Q: The target is coenzyme PQQ synthesis protein D from Paenibacillus: MYQINTFIKCSELYDEYVIVDTRTGEYYELNEIGNLFFREIISAKDEISAISTLQEKIEASPETLTVEYGRFIKKLVDDGIVNPNRVEANDK

The starting binder is a nanobody, numbered sequentially along its chain: QVQLVESGGGLVQPGGSLRLSCAASGSDFDDDTMGWYRQAPGEQRESVASMTYDGSTSYADSVKGRFTISRDNAKNTVALQMNSLKPEDTAVYYCHAIFEMPHMSRHYWGQGTQVTVSS

Folding the sequences together gives this model.
């Protein structure tokens, strides 16, 4: 489970899914699958629940979804778009 | 985290030349397009030139034949050679990069470098 940082704005203009870092003007354009991933990052209770929901919407193996979803999350965390709720950005 | 750092701006007389450079750092890339935008005071930011990783280029009509974009993929740099500069080319020039991965593309901007063409 993750939260979006306060300086991040999300938009669904012009049939595009856009996430903007308002500090820098840097942004992401997401395709349909990327938008589904992003919605689960915000709403899912845990990774298992997220993958189960994504499998209902995406024709892919759970193994493929797990890898792609994990890479997607890592990029957003590394870029400071979202923060993990579980650890509050602390190391274990 | 990706950072773009521009250099090479300055003051030049009409007809002169400048070479801008932009270095990208700090990321894994599967595919990218790098290029340059510019913004004069009171104007919208406009595309000047871009180059894909495989070398395909695009130029604004106003700069064709005068500006040349090039890149060094080993150094993750892009350069803009600007010849026959005109006062209308006066603007802040921004490096721009688009990095692609499955299901998303990320757009990055540099902080800008000033180019002033004045007699």
């Amino acid at each position: 489970m993750y939260q979006i940082n306060t300086f991040i704005k999300c938009s669904e203009l012009y049939d595009e899914y856009v996430i903007v870092d308002t500090r820098t003007g840097e942004y992401y354009e997401l395709n349909e699958i990327g938008n589904l991933f992003f919605r689960e990052i915000i709403s899912a209770k845990d990774e298992i629940s997220a993958i189960s929901t994504l499998q209902e919407k995406i024709e892919a193996s759970p193994e493929t979804l797990t890898v792609e979803y994990g890479r997607f999350i890592k990029k957003l965390v590394d870029d400071g778009i979202v923060n993990p709720n579980r650890v509050e950005a602390n190391d274990k | 985290q990706v950072q773009l750092v521009e250099s090479g701006g300055g003051l030049v007389q009409p007809g002169g030349s400048l070479r801008l450079s932009c270095a990208a750092s700090g990321s894994d890339f599967d595919d990218d397009t790098m290029g340059w935008y510019r913004q004069a005071p009171g104007e919208q930011r406009e595309s000047v030139a871009s180059m894909t990783y495989d070398g395909s280029t695009s130029y604004a009509d106003s700069v064709k034949g005068r500006f040349t974009i090039s890149r060094d993929n080993a150094k993750n740099t892009v350069a803009l050679q600007m010849n026959s500069l005109k006062p209308e080319d006066t603007a802040v020039y921004y490096c721009h990069a688009i990095f692609e991965m499955p299901h998303m593309s990320r757009h990055y901007w540099g902080q800008g470098t000033q180019v002033t063409v004045s007699s």

Where do they meet?

A: The binder's CDR3 loop pairs its backbone with the target strand around Y27 to E29 and reaches helices bearing F37, E68, F72, K75 and D79. All structures here are modeled, so every effect on binding is a prediction, not a measurement. Each variant is compared with the parent sequence, the best so far, and its changes are kept only if it scores higher.

Q: What do S58Y, M104F and R106I do together?

A: They are predicted to boost binding, and all are kept. Binder I106 trades arginine's salt bridges to target E26 and D79 for packing against Y28 and K75, while binder Y108 gains a hydrogen bond to D79. Binder F104 picks up target L30 but loses K75. Position 58, in CDR2, makes no lasting contact. No single change can take the credit.

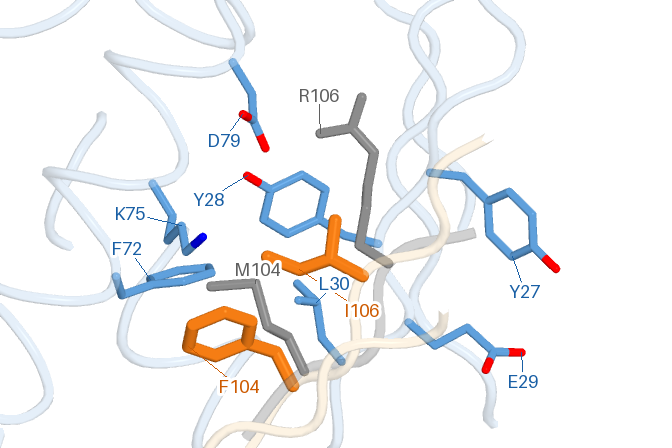
M104F and R106I near target Y28, L30, F72 and K75, with old side chains gray, new ones orange and target residues blue. Throughout, dashed lines are the polar contacts of just the one model drawn; the description keeps to bonds found in a majority of the models.

Q: What about D28E, in CDR1?

A: Computed binding holds steady. Neither acidic side chain keeps in touch with the target.

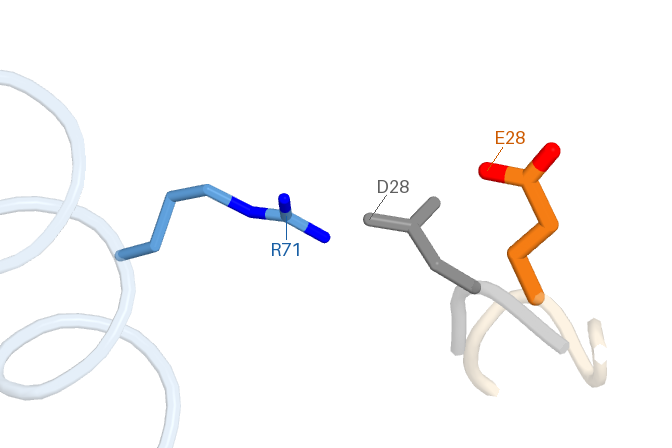
D28E with target R71.

Q: And P102R, F104Y and S105I?

A: The variant scores level with the parent sequence. Binder R102 gains a salt bridge to target E68, and Y104 packs as phenylalanine does. Binder I105 keeps the backbone bond to target E29 but loses serine's side-chain bond, and binder H103 stops packing against N31. Gains and losses may cancel.

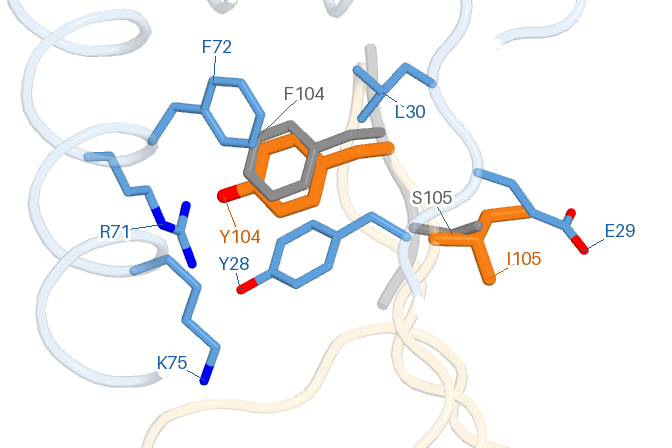
F104Y and S105I near target Y28, E29, L30 and F72.

Q: How does I106N fare?

A: It scores far below the parent sequence. No reliable bound arrangement emerges, so any explanation is tentative: polar asparagine may poorly replace isoleucine against target Y28's ring and K75's hydrocarbon stem.

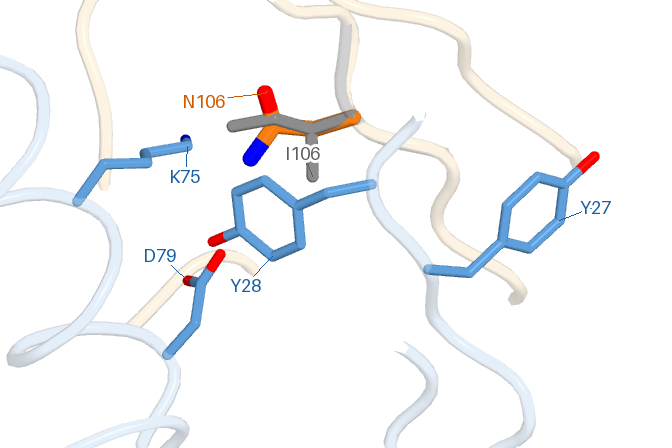
I106N with target Y28, K75 and D79.

Q: What happens with M101E?

A: Predicted binding is essentially unchanged. The binder exchanges packing against target R71 and K75 for a salt bridge to R71, apparently an even trade.

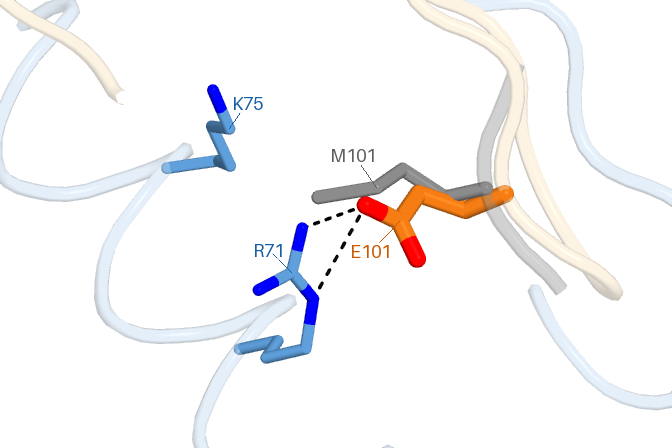
M101E beside target R71 and K75.

Q: And I106E?

A: Computed binding goes down. The glutamate still lies against target Y28 and K75 and forms a salt bridge with K75, but it also approaches target D79. Repulsion between the acids may outweigh the bridge.

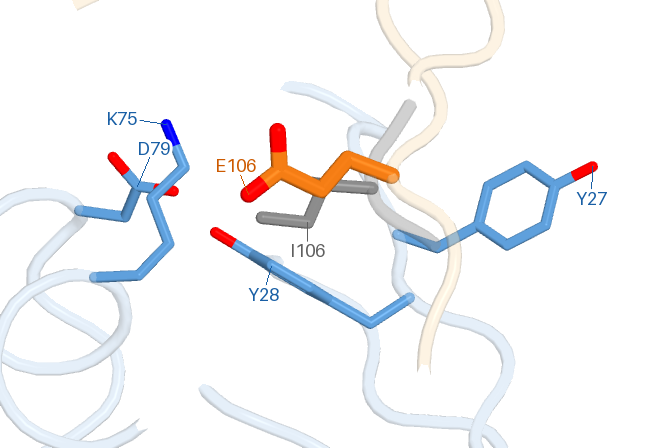
I106E with target Y28, K75 and D79.

Q: What does I106W do?

A: It is predicted to diminish binding sharply. The models settle on no dependable placement, though tryptophan may simply be too bulky for the space by target Y28 and K75.

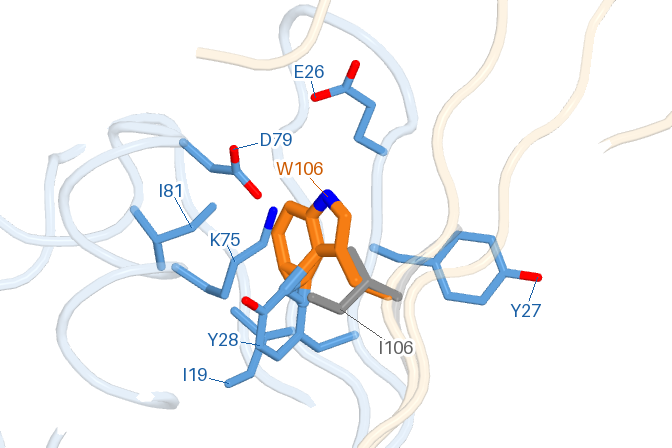
I106W among target E26, Y28, K75 and D79.

Q: How about G26A, D28Y and Y108L?

A: Together they score below the parent sequence. The binder's new Y28 packs against and hydrogen-bonds to target K75, while its A26 stays clear. Binder L108 keeps target E26 but loses tyrosine's packing and hydrogen bond with D79. Binder M101 and H103 also lose some packing. The D79 loss is a plausible cause, though it is not isolated.

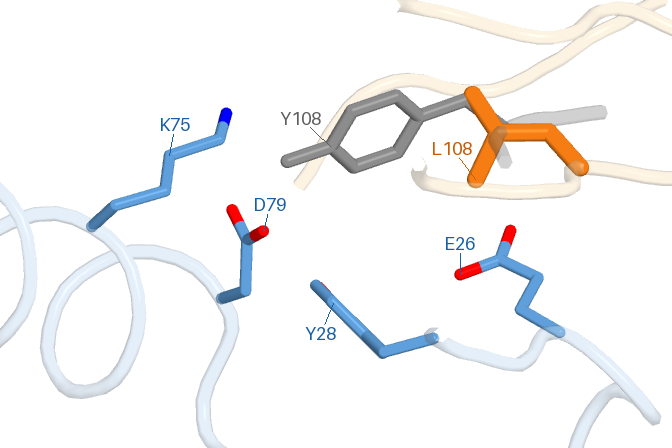
Y108L near target E26, K75 and D79.

Q: What of G26Q?

A: Computed binding stays about the same. The glutamine only grazes target K75. Nearby, binder F29 gains packing against K75 and binder D30 a salt bridge to target R71, without evident benefit.

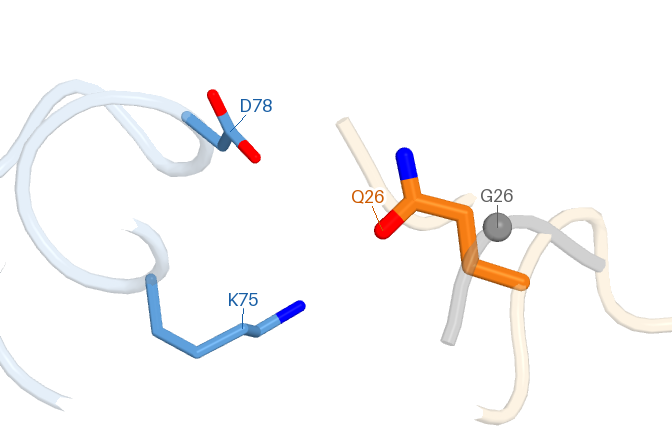
G26Q with target K75 and D78.

Q: What does F104M do?

A: Computed binding goes up, and this becomes the parent sequence. The restored methionine gives up target Y28, keeps L30 and F72, and adds K75 and L76. Its flexible chain probably fits this hydrophobic pocket better than a rigid ring. That suggests the earlier gain comes from R106I, S58Y or both.

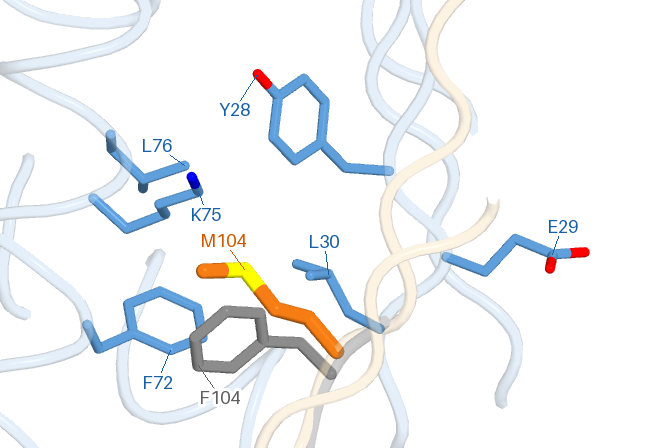
F104M among target L30, F72, K75 and L76.

Q: And Y108G?

A: This change is predicted to diminish binding. The binder's tyrosine rests against target E26 and D79 and hydrogen-bonds to K75 and D79, whereas glycine merely brushes E26. Both ring and hydroxyl seem useful at this charged edge.

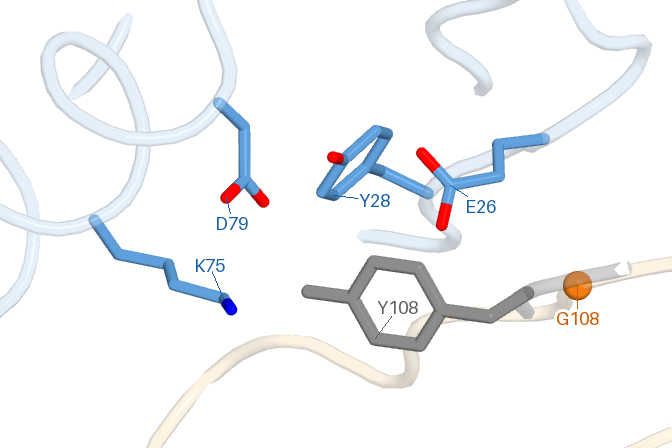
Y108G with target E26, K75 and D79.

Q: How does M104G compare?

A: It scores far below the parent sequence. Packing against target L30, F72, K75 and L76 disappears. Binder M101 also loses target R71 and K75, and binder H103 loses a hydrogen bond to N31, though it gains packing against F72. Emptying the pocket appears to unsettle the neighboring loop residues.

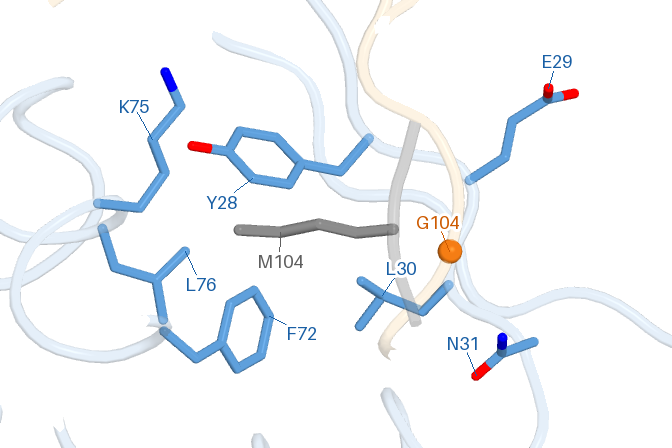
M104G with target L30, F72, K75 and L76.

Q: What about P102V?

A: The score hardly moves. Proline skims target R71 and F72, and valine skims E68, so neither appears to contribute much.

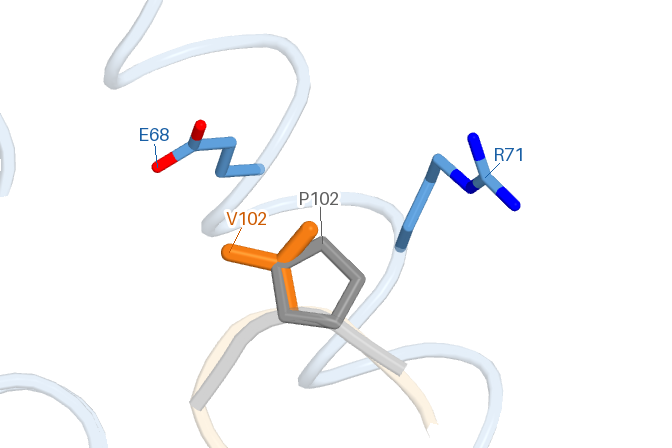
P102V near target E68 and R71.

Q: And S105D?

A: No real shift in binding is predicted. Aspartate brings a like charge close to target E29, but the backbone hydrogen bond to that residue survives, which may explain the tolerance.

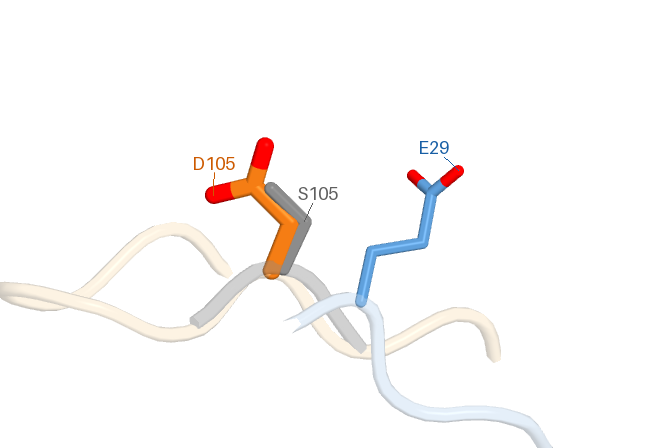
S105D beside target E29.

Q: What do F99Y, P102K and I106F do?

A: Computed binding goes down. Binder Y99 has no persistent contact, and K102 gains packing and a salt bridge with target E68. Binder F106 touches target Y28 and K75 as isoleucine does, but binder M104 loses K75. The ring may crowd the pocket, though the changes cannot be separated.

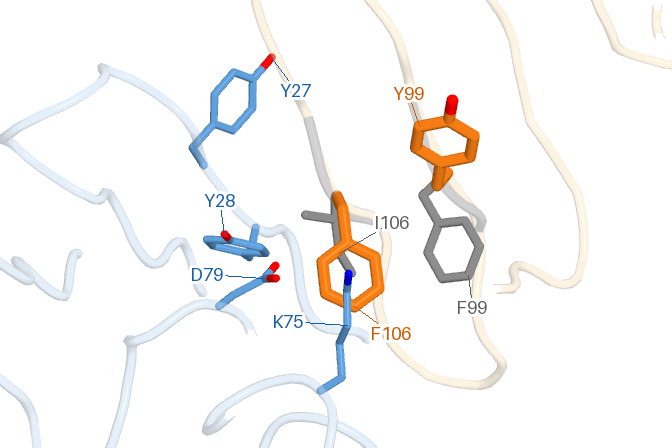
I106F and F99Y with target Y28, K75 and D79.

Q: How does S105R fare?

A: It scores above the parent sequence and is carried forward. Arginine preserves the backbone bond to target E29 and adds packing against that residue. Its length probably helps, and its opposite charge may too, although no salt bridge appears.

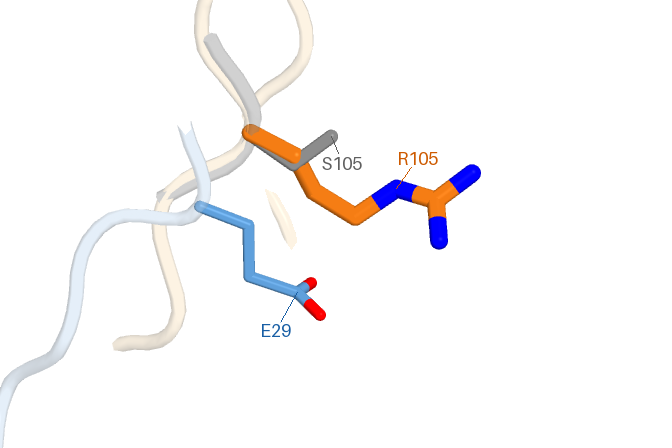
S105R beside target E29.

Q: And D30E, H103Y and R105T?

A: The combination is predicted to diminish binding. Binder Y103 keeps the backbone bond to target N31 and packs against I33, F37, E68 and F72, but lacks histidine's side-chain hydrogen bonds to N31 and E68. Binder T105 loses the packing against target E29, and binder E30 makes no stable contact. Binder M101 and Y108 also shed some packing. Either CDR3 change could be responsible.

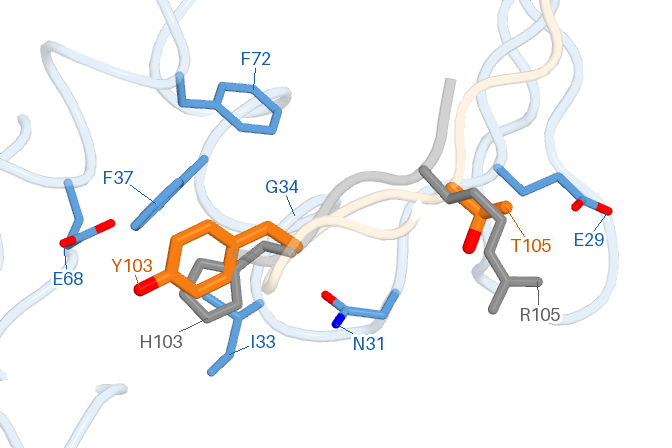
H103Y and R105T near target E29, N31, F37 and E68.

Q: Which design is best overall?

A: The one carrying S58Y, S105R and R106I: QVQLVESGGGLVQPGGSLRLSCAASGSDFDDDTMGWYRQAPGEQRESVASMTYDGSTYYADSVKGRFTISRDNAKNTVALQMNSLKPEDTAVYYCHAIFEMPHMRIHYWGQGTQVTVSS

It scores far above the starting nanobody, with moderate confidence in its predicted interface.

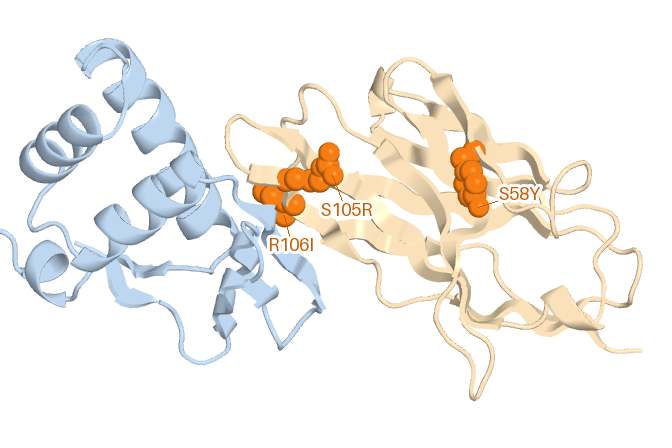
The final complex, with the target pale blue, the binder pale orange and side chains that differ from the start as orange spheres.

Q: What does this target want from a binder?

A: The predictions favor a CDR3 whose backbone at positions 103, 105 and 107 pairs with target N31, E29 and Y27. On that scaffold, they favor flexible, hydrophobic methionine at binder 104, filling the pocket of target L30, F72 and L76, and compact, nonpolar isoleucine at 106, against target Y28 and K75. Tyrosine suits binder 108, hydrogen-bonding to target K75 and D79, and arginine suits 105, alongside target E29. Histidine at binder 103 bonds to target N31 and E68, though its value is never tested alone.

Binder positions 101 and 102 appear tolerant, and extra salt bridges there bring no clear gain. The predictions argue against glycine at 104 or 108, and against asparagine, glutamate or a bulky aromatic at 106.